The target is the bacterial mRNA interferase RelE/StbE.

Target sequence: MPFEILYHPDVKLYDLQNIDKKTREKIKNVIEKRLRVAPQHYGKPLRKTLKGYWKLRVGDYRVVFKISGDEIWILGIIHRKDVY

Starting nanobody, numbered sequentially along the chain: QVQLVESGGGLVQAGGSLRLSCAASGNIYGLNAVGWYRQTPGSQRELVATIFTFYRLIAGNTNYVDSVKGRFTISGDNAKNTVYLQMSSLKPEDTAVYYCNLTDDGADDDEEYEYWGQGTQVTVSS

Predicted starting complex, target first:
Amino acid sequence: MPFEILYHPDVKLYDLQNIDKKTREKIKNVIEKRLRVAPQHYGKPLRKTLKGYWKLRVGDYRVVFKISGDEIWILGIIHRKDVY
Amino acid sequence: QVQLVESGGGLVQAGGSLRLSCAASGNIYGLNAVGWYRQTPGSQRELVATIFTFYRLIAGNTNYVDSVKGRFTISGDNAKNTVYLQMSSLKPEDTAVYYCNLTDDGADDDEEYEYWGQGTQVTVSS
């Protein structure tokens, strides 16, 4: 069964504002294609206090999400390793 | 290096309130979560509450152990790099040393980094 992809409002308000339109579309396409059908295959589970959350690497970005029943909540799209 | 300093513990009567603070310093990479844990002598540390954070706070992404739901609230102040645990309706069984934990995924590395504070004692008298 495919999952429903939901984006936390802060992703649109903050994360996507710093990403050009072409790159945003690429990231969203990867999210929709991969996480709808196999989030546990493409995502990496986070551990320790981050347990319950997942990340997916898309180029220079990490996509942070959680799985809740039939829903996948996209919580963050983070660029680079550096401290912002 | 991230350093965590807890404060706000103390002695309080049952039914009372305390607010714990966890101030983080140092450079933080990528994505992280802050959790409050508690420990009584002879037991393992128990997770109490978590708030999922990274370069910004994410509203609505908090979790609580069942025994504190409705009584404890975890929150953050991004400007002060500080996470709070508001504890209300305290019970003697809440007596413990409370520890702040920050777990960072190390940016693009596959290793999570953990940081712990030294703990703050909360004692709830009947």

Nothing here was measured at the bench; every structure and outcome comes from a structure prediction model.

We begin with a candidate carrying p.Gly35Arg in CDR1 and p.Phe52Leu in CDR2, and it ranks far worse than the starting design. In that design, our template, Gly35 just grazes the target's Thr49, while Phe52 rests against its Leu50 and Tyr53. The candidate cannot be placed reliably, so we have no new contacts to read. A long, charged arginine may not fit where glycine sat, but we cannot separate the two substitutions.

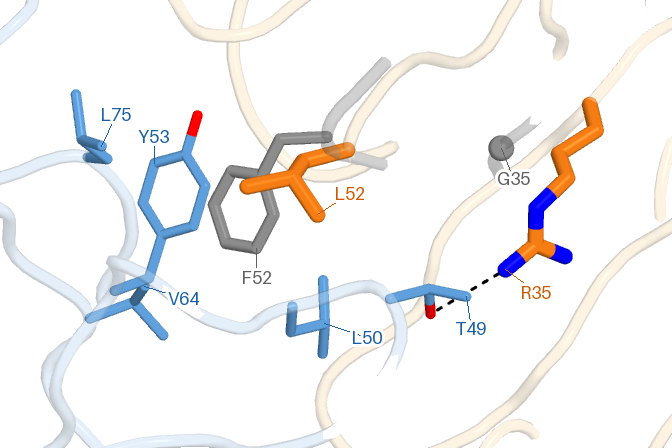
Binder p.Gly35Arg and p.Phe52Leu near target Thr49, Leu50 and Tyr53, with old side chains gray, new ones orange and target residues blue. Throughout, dashed lines are the polar contacts of just the one model drawn; the text goes by what most predictions agree on, which may be fewer bonds.

Next, p.Tyr55Arg and p.Arg56Tyr exchange neighbors in CDR2, and predicted affinity is lower. Position 55 trades a hydrogen bond with the target's Asp15 for a salt bridge. But Arg56 had its own bridge to Asp15, lay against the target's Asp10 and Tyr14, and hydrogen-bonded to the Leu75 backbone; tyrosine keeps none of this. Moving the charge along by one residue apparently cannot replace that network.

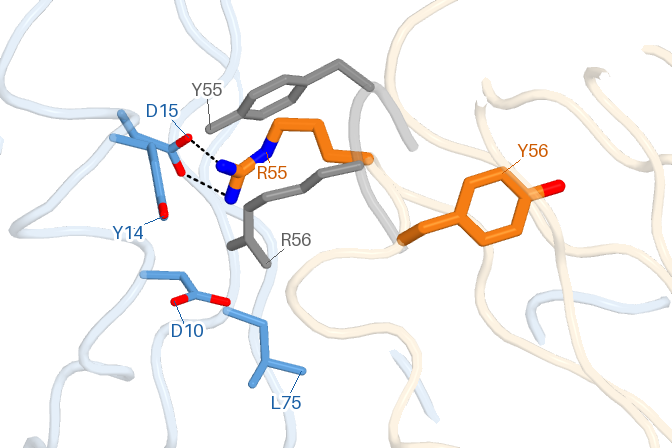
Binder p.Tyr55Arg and p.Arg56Tyr by target Asp10, Tyr14, Asp15 and Leu75, with the old binder superposed on the new pose.

In CDR3, p.Asn101Asp with p.Asp108Trp is computed to be unfavorable. The template's Asn101 hydrogen-bonds to the target's Thr49, and its Asp108 brushes the target's Arg57 and Lys81. Again the pose is too uncertain to interpret. Losing an amide donor could matter, as could removing an acid beside basic residues.

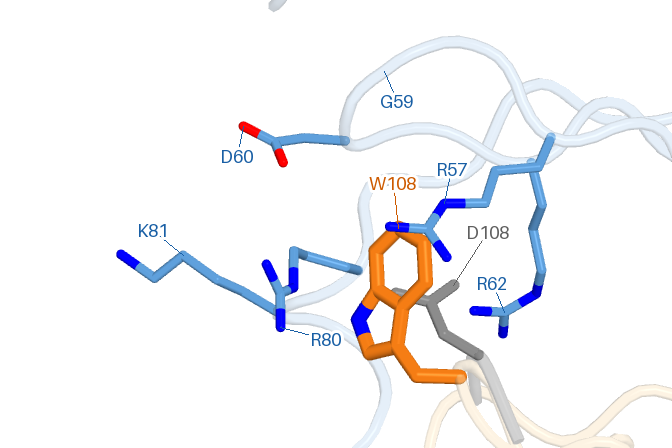
Binder p.Asp108Trp near target Arg57, Arg80 and Lys81.

Further along CDR3, the candidate with p.Asp109Glu and p.Asp110Tyr ranks worse. Asp109 had no stable partner, whereas the longer glutamate forms a salt bridge with the target's Arg57 and a backbone hydrogen bond to its Lys44. Meanwhile, Tyr110 gives up the aspartate's salt bridge to Lys44. Perhaps the loss outweighs the gain; either way, we keep the starting template.

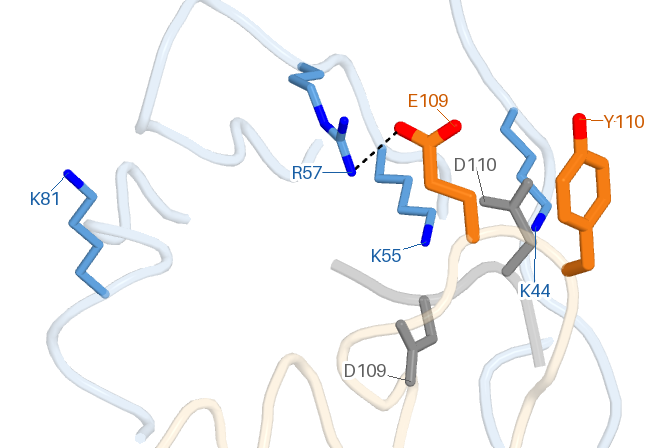
Binder p.Asp109Glu and p.Asp110Tyr with target Lys44 and Arg57.

Combining p.Gly30Ser in CDR1 with p.Ala107Arg in CDR3 is predicted to be tolerated, with essentially no change in rank. Glycine hardly reached the target, but serine lies against the target's Asp82 and hydrogen-bonds to its backbone. Arg107 touches the target's Lys81, as alanine did, while bringing a positive charge close to its Arg80. These effects may cancel, or both may be small. Neither substitution is kept.

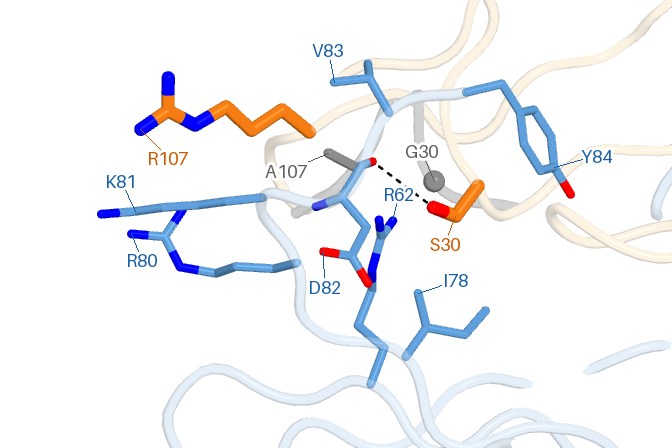
Binder p.Gly30Ser and p.Ala107Arg alongside target Arg80, Lys81 and Asp82.

Now take p.Ile58Ser, alone in CDR2, which is predicted to be advantageous. Isoleucine leaned on the target's His8 and Leu75; serine instead hydrogen-bonds to its Asp10. A small hydroxyl plausibly suits this acidic neighborhood better than a branched hydrocarbon. Contacts also appear elsewhere, including a backbone pairing between binder Ile28 and target Tyr84, so the benefit may not be purely local. This becomes the template.

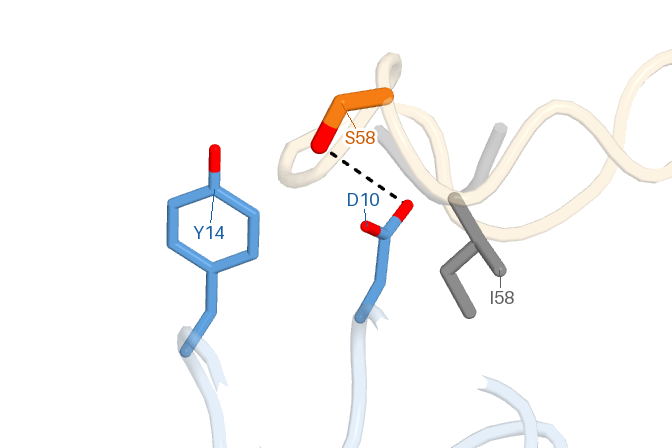
Binder p.Ile58Ser beside target Asp10 and Tyr14, with the old binder superposed on the new pose.

On that template, p.Phe52Leu by itself is predicted to bind worse. The phenylalanine spans the target's Leu50, Tyr53 and Val64, and leucine retains only Tyr53. The binder's Arg56 also loses its hydrogen bond to the target's Leu75 backbone. In this setting, the smaller side chain seems to leave the hydrophobic patch underfilled, and Phe52 stays.

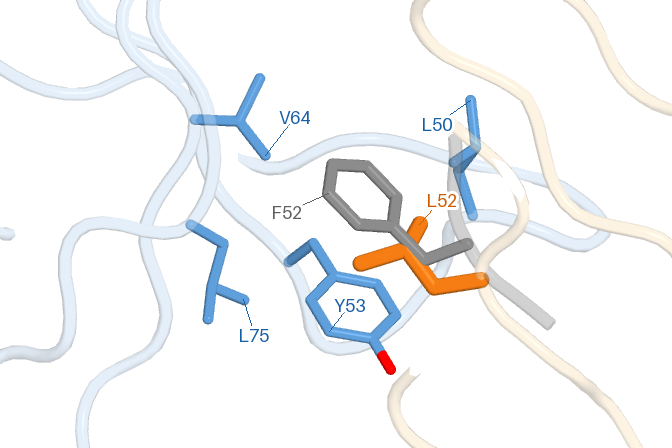
Binder p.Phe52Leu against target Leu50, Tyr53, Val64 and Leu75.

Pair p.Phe52Leu with p.Ala107Pro, and the candidate ranks better than the template. Leu52 now touches the target's Leu75 as well as Tyr53. Pro107 preserves alanine's backbone hydrogen bond to the target's Arg80 and adds contact with its Lys81. Since leucine alone ranked worse, proline makes the difference here, possibly by stiffening CDR3 in a useful shape. We have not seen proline without the leucine, and both go into the template.

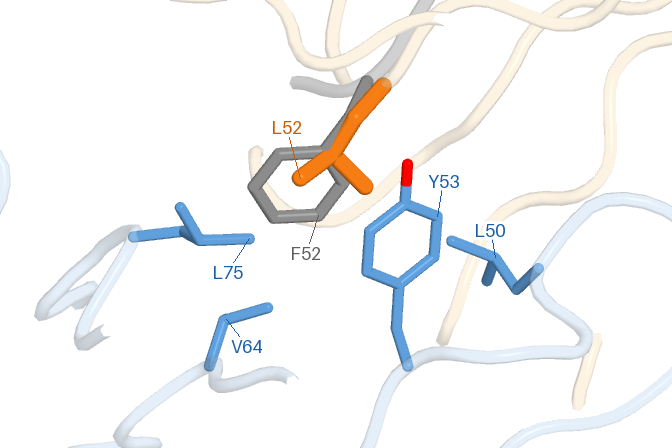
Binder p.Phe52Leu in this candidate, with target Leu50, Tyr53, Val64 and Leu75.

With p.Ala33His in CDR1 and p.Asp110Gln in CDR3, predicted affinity is much lower. Histidine keeps alanine's contact with the target's Thr49 and Leu50, and even adds hydrogen bonds to Thr49. However, the binder's Tyr37 and Thr50 lose hold of that threonine, and its Asn61 leaves the target's Tyr53. Position 110 is marginal before and after. Crowding by the histidine ring is a reasonable suspicion, though it was not tested alone.

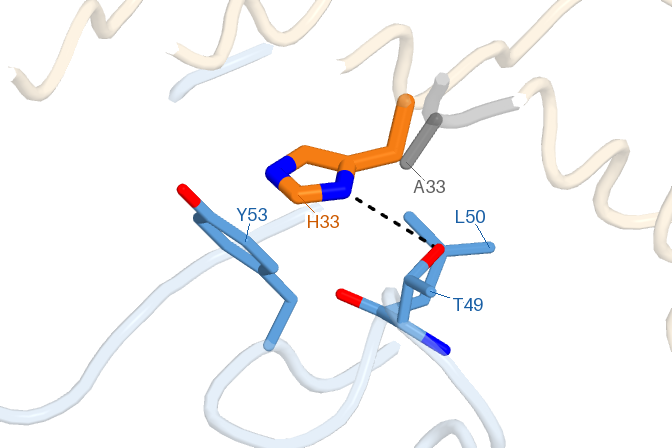
Binder p.Ala33His at target Thr49, Leu50 and Tyr53.

The pairing of p.Gly30Ser with p.Glu114Asp in CDR3 is computed to be neutral. Serine again hydrogen-bonds to the backbone of the target's Asp82, while binder Asn27 slips off target Val83. The shorter acid at 114 still lies against the target's Lys48. Once more, added hydrogen bonds bring no net predicted gain, and the template stands.

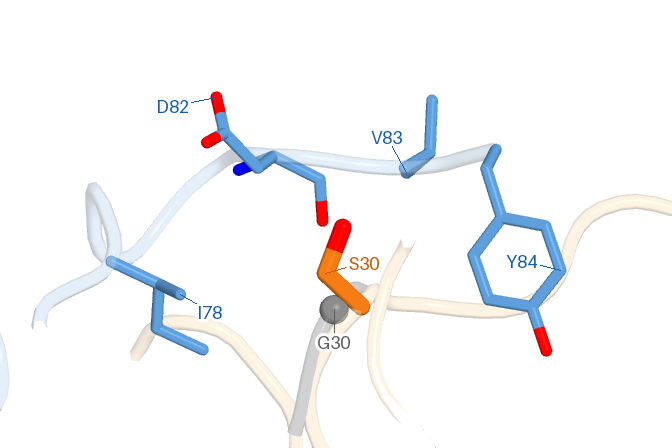
Binder p.Gly30Ser near target Asp82, Val83 and Tyr84.

Then come p.Phe54Ile in CDR2 and p.Glu112Gln in CDR3, together computed to be favorable. In this template Phe54 has no lasting contact, whereas isoleucine settles on the target's Ile78. Gln112 stays against the target's Arg47 but gives up glutamate's salt bridge and hydrogen bond to it. Elsewhere, binder Ala59 gains a backbone hydrogen bond to target His8, and binder Asn63 loses its bond to target Tyr53. Better hydrophobic fit could explain the result, but we cannot assign the credit. Both substitutions are carried forward.

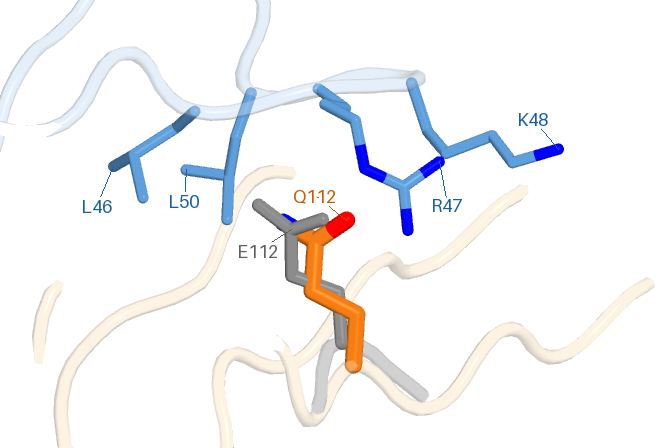
Binder p.Glu112Gln beside target Leu46, Arg47 and Lys48.

The candidate with p.Arg56Leu in CDR2 and p.Thr103Val in CDR3 is predicted to be damaging. Leucine abandons arginine's salt bridges to the target's Asp10 and Asp15, along with its contacts to Tyr14 and Leu75. Valine is shaped like threonine and still sits on the target's Thr49 and Leu50, but has no hydroxyl, and the hydrogen bonds to Thr49 disappear. Either loss of polar chemistry could be responsible.

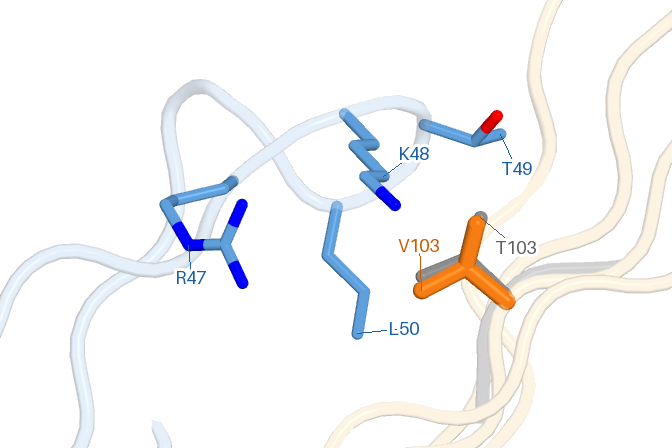
Binder p.Thr103Val against target Thr49 and Leu50.

A single CDR3 substitution, p.Asp105Pro, ranks far worse. Aspartate forms salt bridges with the target's Lys55 and Arg62, plus a backbone hydrogen bond to Arg62. Proline moves against the target's Leu46 and Leu50, and the pose shifts. CDR3 finds new backbone hydrogen bonds to Lys55, but binder residues 27 to 29 lose contacts with the target's C-terminal tail. Asp105 looks like an anchor, although proline alters both charge and backbone freedom.

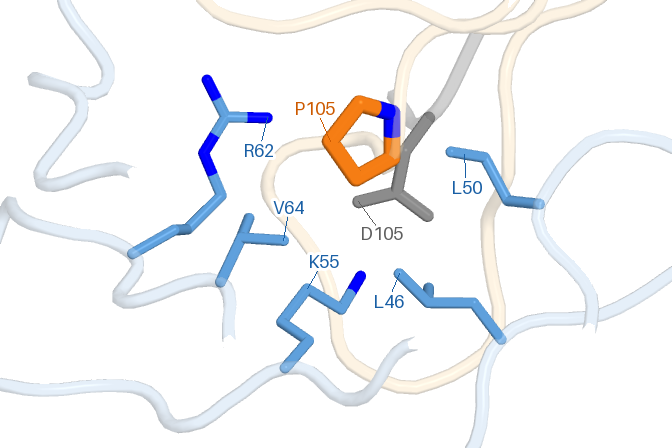
Binder p.Asp105Pro among target Leu46, Leu50, Lys55 and Arg62.

In the same loop, p.Asp109Gly is predicted to be tolerated, leaving the rank about level. In the current template Asp109 makes a salt bridge with the target's Lys44; glycine replaces it with backbone hydrogen bonds to the target's Lys44 and Lys55. This charge appears dispensable, perhaps because the backbone can compensate. The template keeps its aspartate.

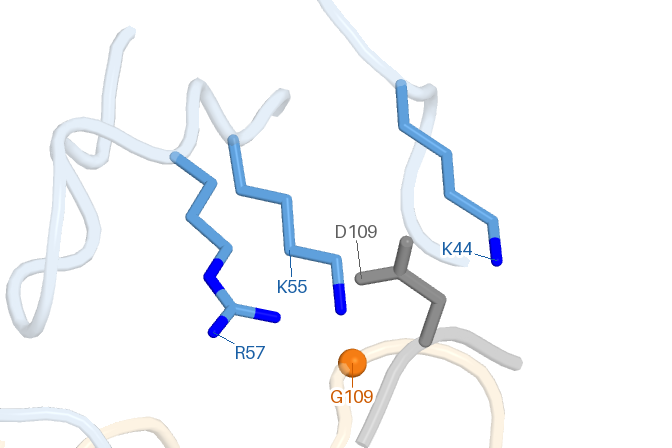
Binder p.Asp109Gly with target Lys44, Lys55 and Arg57.

Introducing p.Leu57Phe in CDR2 and p.Pro107Phe in CDR3 gives a candidate predicted to bind worse. Leu57 only skimmed the target's Asp10, and phenylalanine finds no consistent partner. Phe107 spreads over the target's Asp60, Tyr61, Arg62 and Arg80, and its backbone hydrogen bond moves from Arg80 to Arg62. Binder residues 27 to 29 again lose contacts with the tail, suggesting that broader local packing comes at the expense of CDR1.

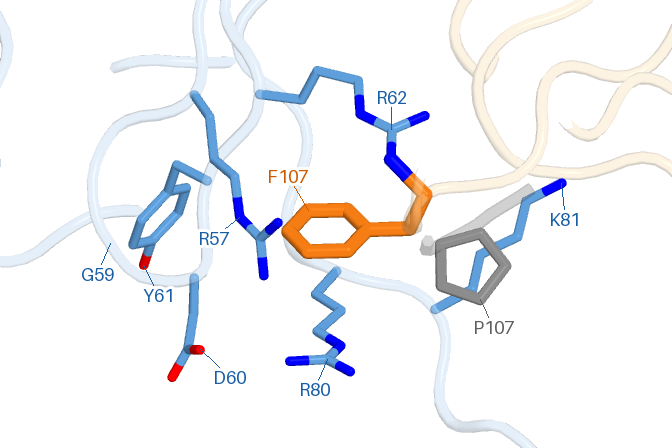
Binder p.Pro107Phe near target Asp60, Tyr61, Arg62 and Arg80.

In CDR1, p.Gly30Trp with p.Leu31Trp is computed to be strongly unfavorable. Trp30 presses on the target's Ile78, Asp82 and Tyr84, which glycine only brushed. Trp31 keeps leucine's contact with the target's Val64 but trades Leu46 for Ile78. Meanwhile, the binder's Tyr55 loses the target's Asp15 and Ile78. The two large rings probably crowd it out, and neither is kept.

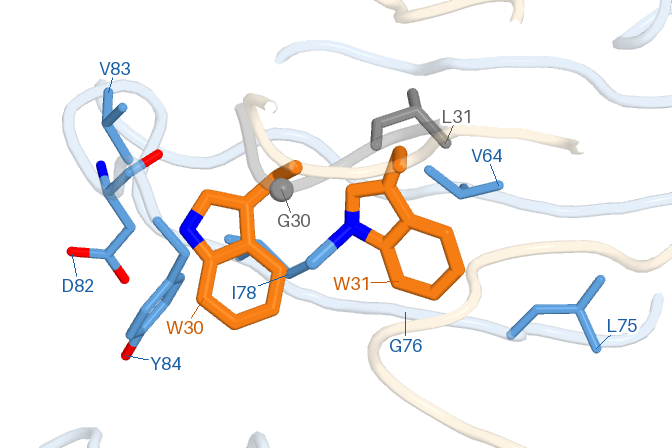
Binder p.Gly30Trp and p.Leu31Trp around target Val64, Ile78, Asp82 and Tyr84.

The best design is therefore the template carrying p.Phe52Leu, p.Phe54Ile, p.Ile58Ser, p.Ala107Pro and p.Glu112Gln. It ranks far better than the start, and its interface is predicted with confidence.

Its sequence is: QVQLVESGGGLVQAGGSLRLSCAASGNIYGLNAVGWYRQTPGSQRELVATILTIYRLSAGNTNYVDSVKGRFTISGDNAKNTVYLQMSSLKPEDTAVYYCNLTDDGPDDDEQYEYWGQGTQVTVSS

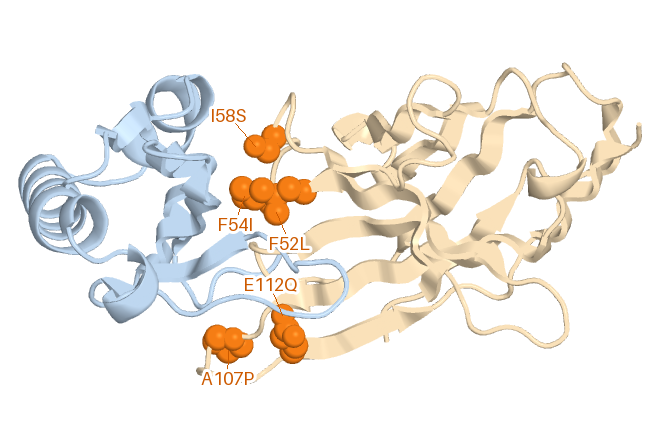
The whole final complex, with the target pale blue, the binder pale orange and side chains that differ from the start as orange spheres.

So what does this target want? The predictions favor an acid at binder position 105, facing the target's Lys55 and Arg62, and arginine at 56, beside Tyr55, facing the target's Asp10 and Asp15. Around the target's Thr49, they favor a small Ala33 with hydrogen-bonding partners at binder Tyr37, Asn101 and Thr103. The binder's aliphatic Leu31, Leu52 and Ile54 cover the target's Leu46, Tyr53, Val64, Leu75 and Ile78, though Leu52 was accepted only alongside Pro107. Serine is preferred to isoleucine at binder position 58, even though its bond to the target's Asp10 does not persist in the final model. Binder positions 109 and 114 seem more forgiving.

The predictions argue against proline at 105, against giving up Arg56, and, with the caution that these came in pairs, against bulky residues at binder positions 30, 31, 33, 35 and 107. Above all, they disfavor buying new local contacts at the cost of the ring of partners around the target's Thr49 or CDR1's hold on its tail.